The starting design is an 85-residue helical minibinder that lies across loops and short helical stretches of the murein DD-endopeptidase MepH from Acidithiobacillaceae. All structures and binding effects described here are computed, and none has been measured.

Target sequence: MSRQYFMFAKSPLKRGGVTLLFLTLTLSGCASMAPNSPSSSSLPSQPPVLSSDYMQHAEATTLDAVLVHAISEIGKNYRWGGDTPQTGFDCSGLIQYVLEQAGVDIPRTSFAQAAALPSVPLSRIRPGDLVFFNTMGQPFSHVGIYIGGQQFVSALNRRQGVAVQSLQIPYWAERLDGVRRPMPRELLAMRDN

Starting binder: MDKEEVREIIEHADGLSPEQFEAFKEPLLGMLVETVIGDGIEQNKSSKEIQQDVEQFKKDYRKFMANFKTADEFIAYLRKEYLGQ

Co-folded model of the target and the binder:
């Protein structure tokens, strides 16, 4: 049973036009990083043991919060361009909302989200990590939140809304582009100096 | 495609300049492709079949959307074909 999608069998309008403004959905505006990341010495050069324990606990706390908030949004509606539970979510709007609830600032689009967070090997994935997929012939065009058990939560379309999906489905498994770990901005600055 | 989805598409397209409308066409494709994927998964199609459906849909979409230069032309089409207006 195939479903007919937006059949455009006819419409002989002329064309022309120039695609210049790429961007209703991209928000570069956040181009500036925090002014003056710690330069050479500002951050405490805390001994690795103490700083490592602090970072591990903060990381775990953040992932737990992301997970809890992701699960609480299951069943919410899909809305193209949406980023609130009241109106509904698209894929990256869900991510932005959930991560902001967990104290993580993140850009609006899936592409910018993938660029903003540290990469994690698939073998080290944890619940609360973000999973990205190529659904459009472009890397990182779809995003969800890993919830364990080879499952993730995403806002895929209006029919399913915010729902659980499986990494065991071959379509997703074959198109997984990578994993990213939510981190508060302050932890990112400490890590990358 | 249901009428509420069509109204949402119209809301996003409304007021766009011709250049903004050209840039709008790929994000709209992205949203629609996700429906093709979800339906294929629900129907237990193979990954290859779903990818073939996606590629065919992208081709048909781009050919069709090339017929609209302005958001107003596109909105008028959507209202007529999907909202009965």
């Amino acid at each position: 049973m195939s479903r007919q999608y937006f059949m455009f069998a006819k419409s002989p309008l002329k064309r022309g036009g120039v695609t210049l403004l790429f961007l209703t959905l991209t928000l570069s505006g956040c181009a500036s990083m925090a002014p003056n990341s710690p330069s050479s010495s500002s951050l405490p050069s805390q001994p690795p043991v103490l700083s490592s324990d602090y970072m591990q606990h903060a990381e775990a706390t953040t992932l737990d919060a992301v997970l809890v908030h992701a699960i609480s949004e299951i069943g919410k509606n899909y809305r193209w361009g949406g980023d609130t539970p009241q109106t509904g979510f698209d894929c990256s709007g869900l991510i932005q909302y959930v991560l902001e609830q967990a104290g993580v600032d993140i850009p609006r689009t899936s592409f910018a989200q993938a660029a903003a967070l540290p990469s994690v090997p698939l073998s080290r994935i944890r619940p609360g990590d973000l999973v990205f997929f190529n659904t459009m012939g472009q890397p990182f065009s779809h995003v969800g939140i890993y919830i364990g058990g080879q499952q993730f939560v995403s806002a895929l379309n209006r029919r399913q809304g915010v729902a659980v999906q499986s990494l065991q489905i071959p379509y997703w498994a074959e198109r997984l582009d990578g994993v990213r770990r939510p981190m508060p901005r302050e932890l990112l600055a400490m890590r990358d100096n | 495609m249901d009428k509420e989805e069509v109204r949402e598409i119209i809301e996003h397209a409304d007021g766009l300049s011709p250049e903004q409308f050209e840039a709008f066409k790929e994000p709209l494709l992205g949203m629609l492709v996700e429906t093709v994927i979800g339906d294929g998964i629900e129907q237990n199609k193979s990954s290859k079949e779903i990818q073939q459906d996606v590629e065919q849909f992208k081709k048909d979409y781009r050919k069709f959307m090339a017929n609209f230069k302005t958001a107003d032309e596109f909105i008028a089409y959507l209202r007529k074909e999907y909202l009965g207006q």

The binder's first helix offers acidic side chains to the target's Arg79 and Arg158, while binder Ile9, His12, Phe24, Leu28 and Met31 surround target Trp80. Further along the second helix, Glu34 hydrogen-bonds to the target, and Ile37 and Ile41 rest against target Trp172. The third helix reaches the target's Tyr171 and Arg175 at one end and its Phe6 and Phe8 at the other. Each variant is compared with its parent, the best design so far.

The first variant has tyrosine in place of Glu8, which pairs with target Arg79 and Arg158, and isoleucine in place of Glu34, which hydrogen-bonds to target His142 and Asn157. The predicted loss is large. No reliable binding position emerges, so the cause is uncertain, though a branched hydrocarbon may suit the polar surroundings of position 34 poorly.

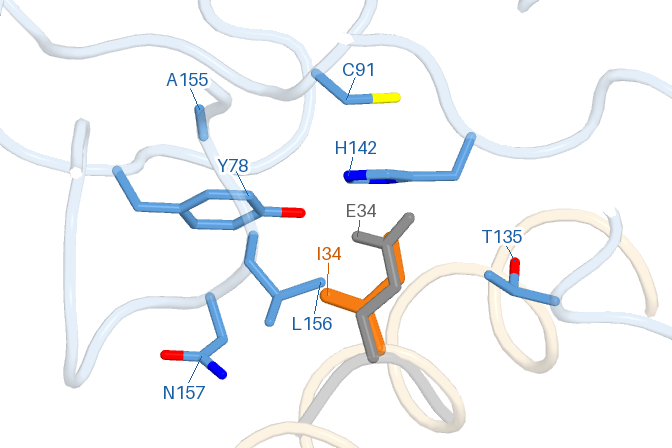
Isoleucine in place of Glu34, overlaid on the parent's pose near target His142, Leu156 and Asn157, with the old side chain gray, the new one orange and target residues blue. Throughout, dashed lines are the polar contacts of just the one model drawn; the text follows the consensus of the predictions, so the two can differ.

Next come aspartate in place of Glu4 and leucine in place of Glu5, both against target Arg158, plus tyrosine in place of Phe64, which touches target Phe6 and Phe8. The modelled interaction is essentially unchanged, and the parent stays. Asp4 loses the salt bridge, Leu5 keeps its contact, and Tyr64 meets target Met7 and Phe8. New packing elsewhere may offset the lost charge pair.

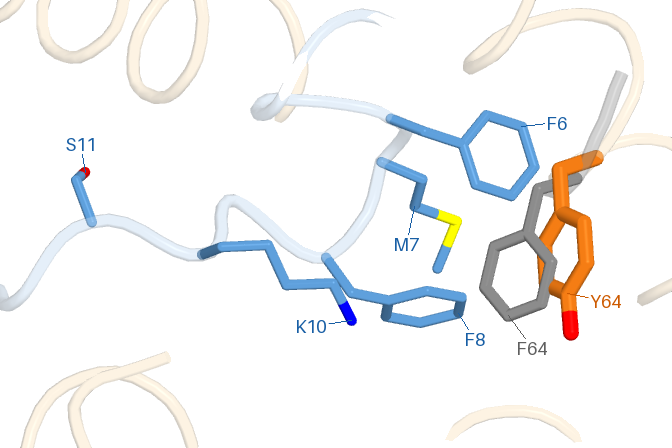
Tyrosine in place of Phe64, with target Phe6, Met7 and Phe8.

Glutamate in place of Lys69 and leucine in place of Tyr77 alter two residues with no lasting hold on the target. The predicted effect is neutral, so neither is kept. The new side chains also stay clear of the target, which probably explains the indifference.

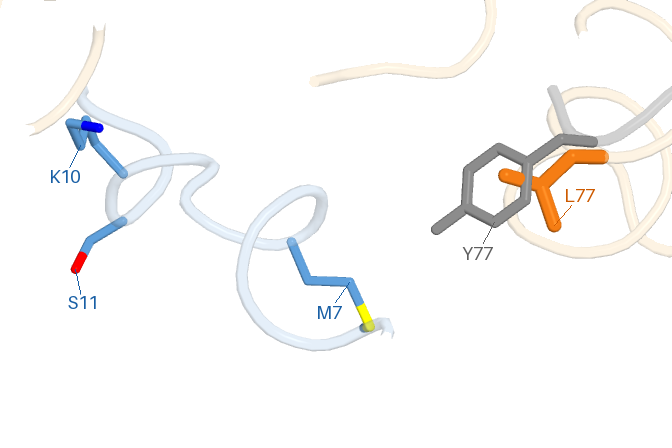
Leucine in place of Tyr77, with target Met7, Lys10 and Ser11.

Another variant combines phenylalanine in place of Glu22, outside the interface, tryptophan in place of Phe24, which touches target Trp80, and arginine in place of Glu34, the partner of target His142. The modelled interaction gets weaker. The binder sits differently, with Arg34 at target Ile147 and Gln151 and neither new ring engaged. A long cation at 34 or a larger ring at 24 may not fit the original arrangement.

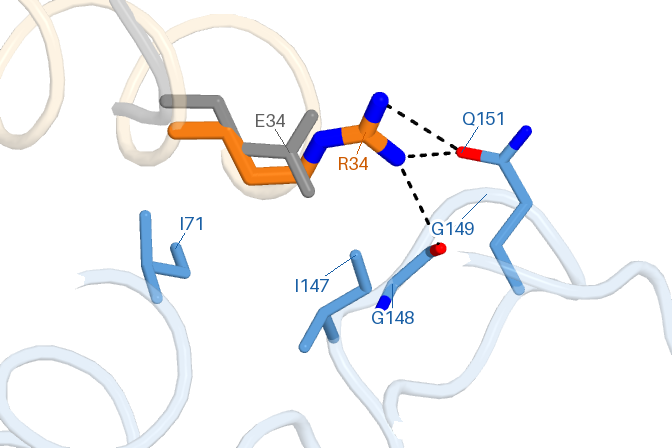
Arginine in place of Glu34 near target Ile147 and Gln151, with the parent overlaid on the variant's pose.

Valine in place of Ala23, aspartate in place of Asn67 and lysine in place of Ala76 all change residues without a regular target partner. There is no appreciable predicted gain or loss, and the parent is retained. Asp67 and Phe64 reach target Met1, while binder Glu4 and Glu42 lose their salt bridges, perhaps an even trade.

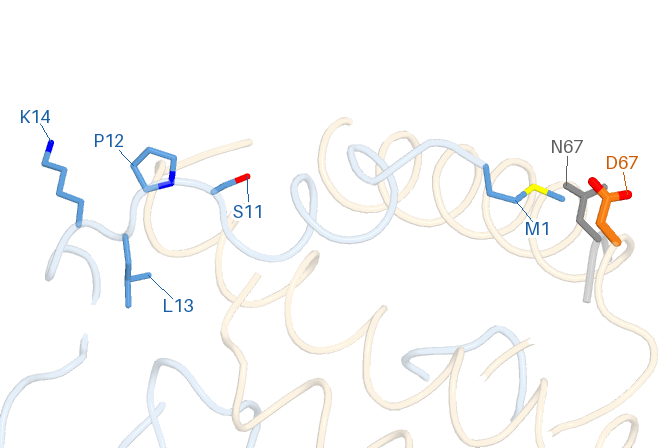
Aspartate in place of Asn67, with target Met1 and Ser11 through Lys14.

The next pair is tyrosine in place of Val36, which rests on target Tyr5, and histidine in place of Lys58, which hydrogen-bonds to the backbone of target Met136. The predicted effect is negative. Tyr36 finds no stable partner, His58 only grazes Met136, and the salt bridges of binder Glu4 and Glu42 disappear. Histidine may be too short to stand in for lysine, although either substitution could be responsible.

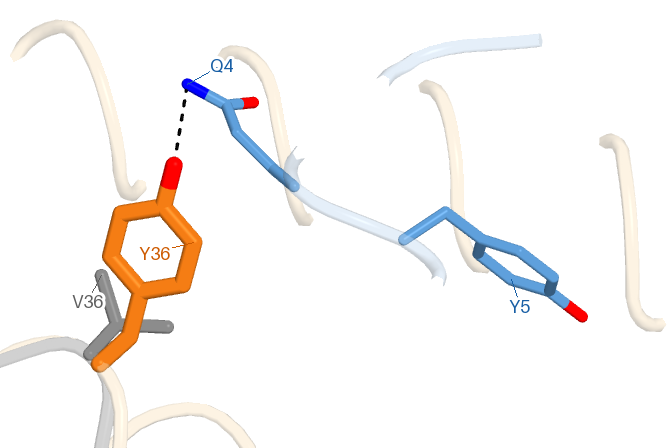
Tyrosine in place of Val36, with target Gln4 and Tyr5.

Aspartate in place of Glu8 shortens the partner of target Arg79 and Arg158. It comes with phenylalanine in place of Ile9, beside target Trp80, and methionine in place of Ser47, which hydrogen-bonds to target Glu174 and Arg175. Together they bring a large predicted loss, and the binder cannot be placed with confidence. Methionine lacks serine's hydroxyl and phenylalanine could crowd Trp80, but both explanations are conjecture.

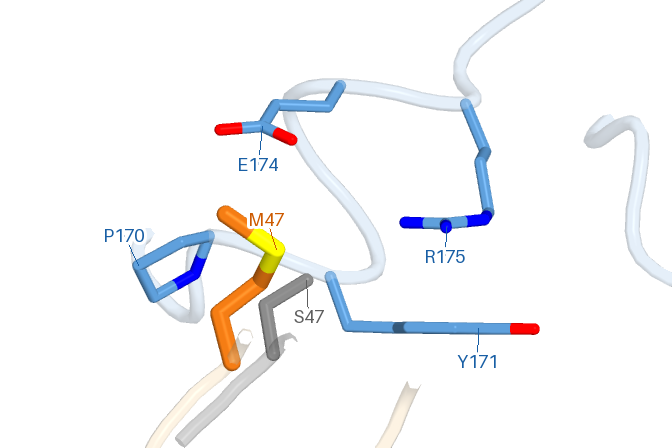
Methionine in place of Ser47, with target Pro170, Tyr171, Glu174 and Arg175.

Tryptophan in place of Glu8, at the same arginines, is then joined by aspartate in place of Phe64, which lies on target Phe6 and Phe8, and histidine in place of Phe68, which has no consistent contact. The modelled interaction gets much weaker. There is no trustworthy pose to inspect, but putting a charge against two aromatic rings is plausibly costly.

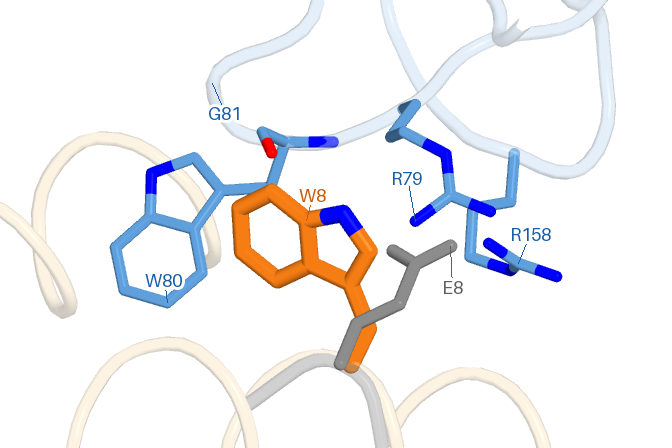
Tryptophan in place of Glu8, overlaid on the parent's pose near target Arg79, Trp80 and Arg158.

Phenylalanine in place of the noncontacting Glu22 returns, now with leucine in place of Lys58, the hydrogen-bond donor to target Met136. The result is a predicted loss. Phe22 finds target Leu21, but Leu58 is disengaged, and binder Asp2 and Glu42 lose salt bridges. Both variants lacking Lys58 have lost ground, which suggests that its bond matters without proving it.

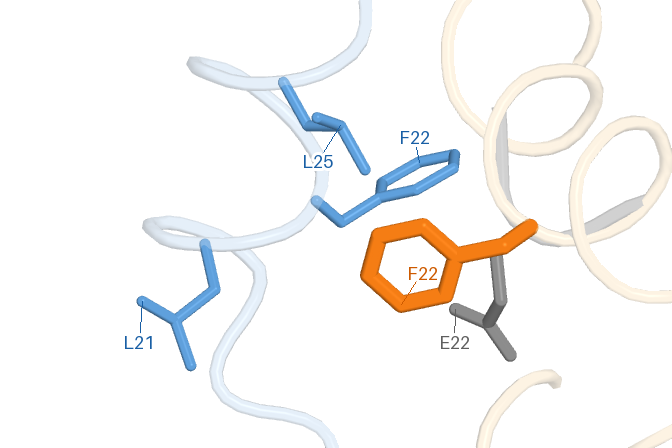
Phenylalanine in place of Glu22 near target Leu21, Phe22 and Leu25, with the parent overlaid on the variant's pose.

Still on the starting design, a variant puts isoleucine in place of Met31, asparagine in place of Glu34 and aspartate in place of Thr35. On the target, the first old residue touches Tyr78 and Trp80, the second His142, Leu156 and Asn157, and the third Tyr5. The predicted effect is positive, and this becomes the parent.

Asn34 exchanges the His142 hydrogen bond for one to the backbone of Leu156 and keeps its own backbone bond to Asn157. Ile31 touches only Trp80, Asp35 brushes Asn157, and binder Leu29 settles on target Met136. A short neutral amide, able to donate as well as accept hydrogen bonds, may suit this loop, though the three substitutions share the credit.

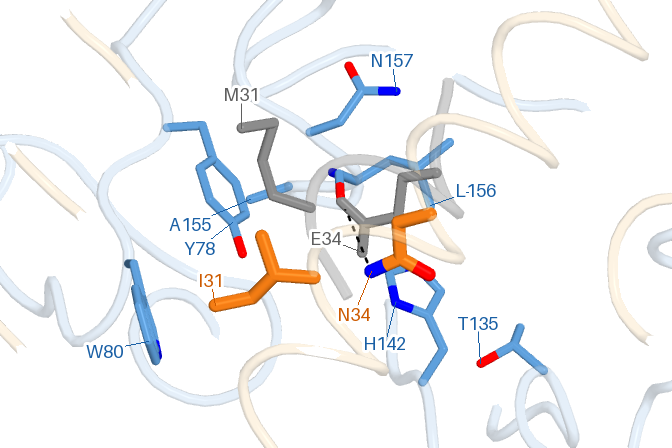
Asparagine in place of Glu34 and isoleucine in place of Met31, with target Tyr78, Trp80, His142, Leu156 and Asn157.

This parent receives glycine in place of Glu8, still paired with target Arg79 and Arg158, and phenylalanine in place of Leu78, which is off the interface. Predicted binding stays about level, and neither is carried forward. Gly8 makes no regular contact, while Phe78 reaches target Phe8. Either the salt bridges are dispensable here or the new packing compensates, so the earlier losses cannot simply be blamed on removing Glu8.

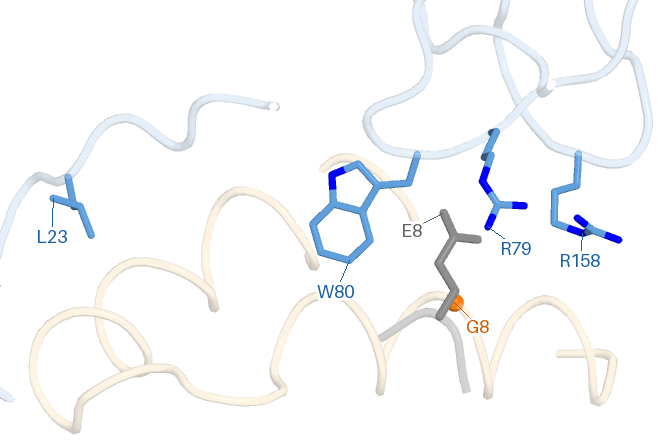
Glycine in place of Glu8, with target Arg79, Trp80 and Arg158.

Alanine in place of Gly30 and phenylalanine in place of Tyr77 change residues that just skim target Met136 and Met7, respectively. The modelled interaction gets stronger, and both join the parent. Ala30 now presses on Met136, Phe77 meets target Met1, and binder Glu8 gains a hydrogen bond to the backbone of target Trp80. The added methyl plausibly fills a gap and steadies the helix, but its effect is not isolated.

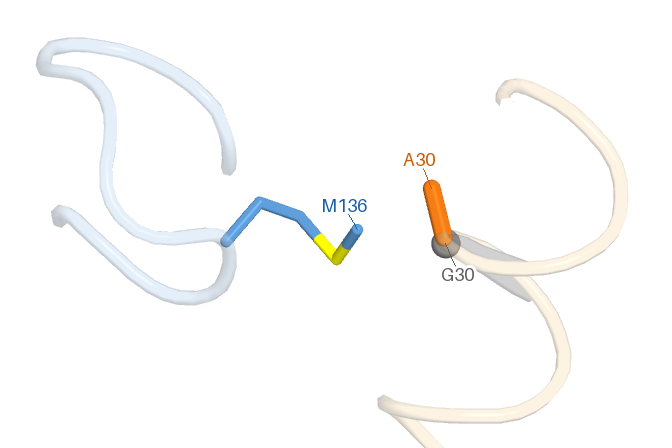
Alanine in place of Gly30, with target Met136.

The following variant has lysine in place of Leu29, which lies on target Met136, and methionine in place of Asn34, which bonds to target Leu156 and Asn157. A large predicted loss follows. Lys29 leaves Met136, and binder Lys58 loses its bond there too. Met34 nestles against target Thr135, His142 and Leu156 without the hydrogen bonds, suggesting that extra packing cannot replace them, or that loosening the hold on Met136 is expensive.

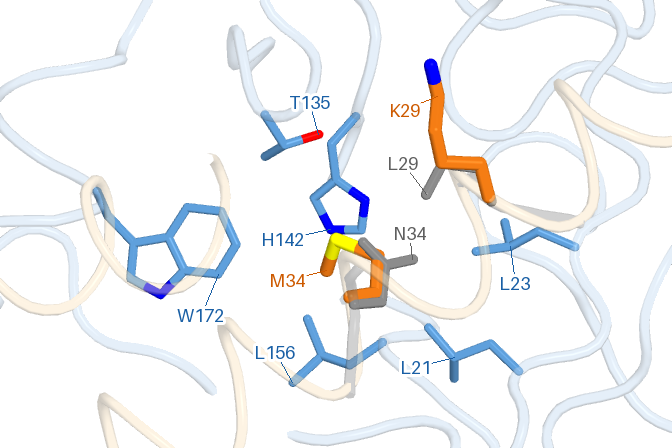
Methionine in place of Asn34 and lysine in place of Leu29, with target Thr135, His142 and Leu156 and the parent overlaid on the variant's pose.

Glycine in place of Glu5, valine in place of His12 and tyrosine in place of Ile50 alter contacts with target Arg158, Trp80 and Tyr171, respectively. The predicted effect is strongly negative, with no dependable pose to explain it. Glycine and valine could destabilize the first helix, and tyrosine may be too bulky beside Tyr171.

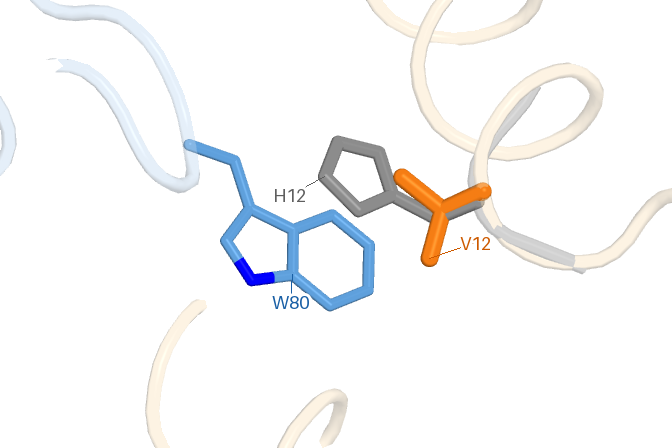
Valine in place of His12, overlaid on the parent's pose beside target Trp80.

Valine in place of Ile9, now only lightly touching target Trp80, accompanies methionine in place of Ile41, which sits against target Ile169 and Trp172. The modelled interaction gets weaker. Val9 remains marginal, and Met41 keeps Trp172 but trades Ile169 for target Tyr171. The stiffer, branched isoleucine may fit better, though contacts are also gained elsewhere and do not clearly explain the loss.

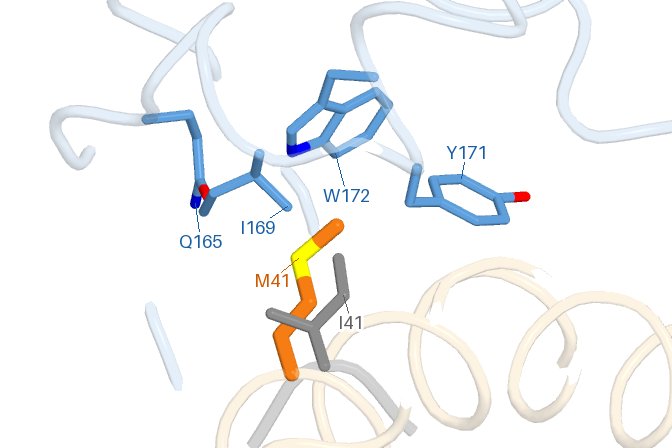
Methionine in place of Ile41, with target Ile169, Tyr171 and Trp172.

Methionine in place of Ile31, which touches target Trp80, is paired with aspartate in place of Asn67, which has no settled contact. This gives a predicted gain, and both are kept. Met31 again spans target Tyr78 and Trp80, while Asp67 stays unengaged. Methionine's longer reach is a plausible reason, hinting that isoleucine was only a passenger earlier, but no variant tests it alone.

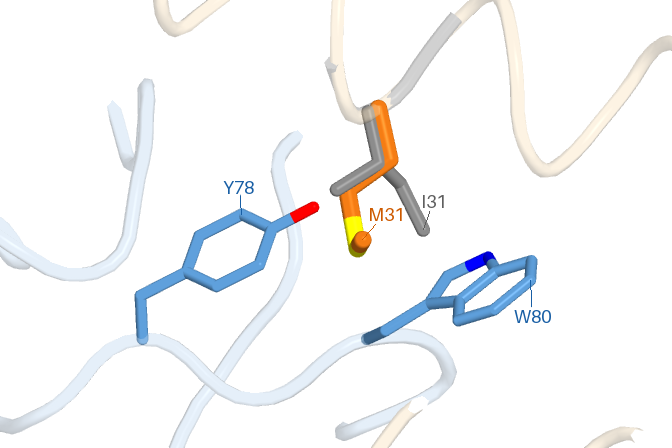
Methionine in place of Ile31 near target Tyr78 and Trp80, with the parent overlaid on the variant's pose.

That variant is the best overall, with a confidently modelled interface and a large predicted gain over the start. It carries Ala30, Asn34, Asp35, Asp67 and Phe77, with the original Met31 restored.

Final binder: MDKEEVREIIEHADGLSPEQFEAFKEPLLAMLVNDVIGDGIEQNKSSKEIQQDVEQFKKDYRKFMADFKTADEFIAFLRKEYLGQ

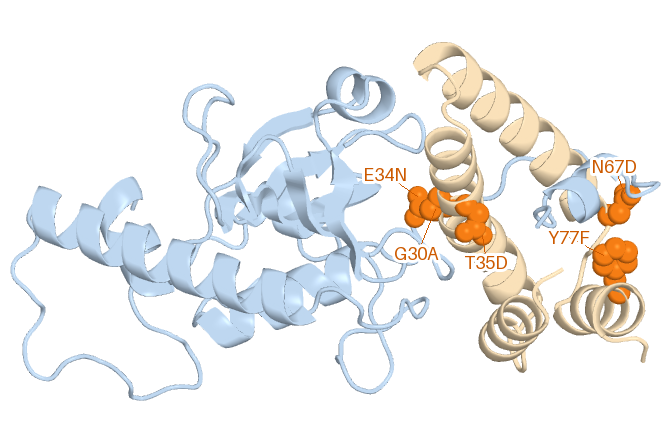
The final complex, with the target pale blue, the binder pale orange and side chains that differ from the start as orange spheres.

The predictions favor a binder that covers three hydrophobic patches on MepH. Target Trp80 takes binder His12, Phe24, Leu28 and Met31, with the methionine also reaching target Tyr78. Target Met136 takes the aliphatic Leu29, Ala30 and Val33. The target's Ile169, Tyr171 and Trp172 take isoleucines at binder positions 37, 41 and 50.

Among these patches, the favored polar contacts are a short amide at binder position 34 for the target's Leu156 backbone, a long donor at 58 for its Met136 backbone, and Ser47 and Gln51 at its Glu174 and Arg175 stretch. Acidic binder residues face target Arg79, Arg158 and Arg159, although individual salt bridges appear negotiable.

The predictions argue against hydrophobic or positively charged residues at 34, a charge at 29 or 64, shorter residues at 58, methionine at 41, valine at 12, and extra bulk at 24, 36, 47 or 50. All of these come from combined substitutions, so the recurring patterns at 34 and 58 deserve the most weight.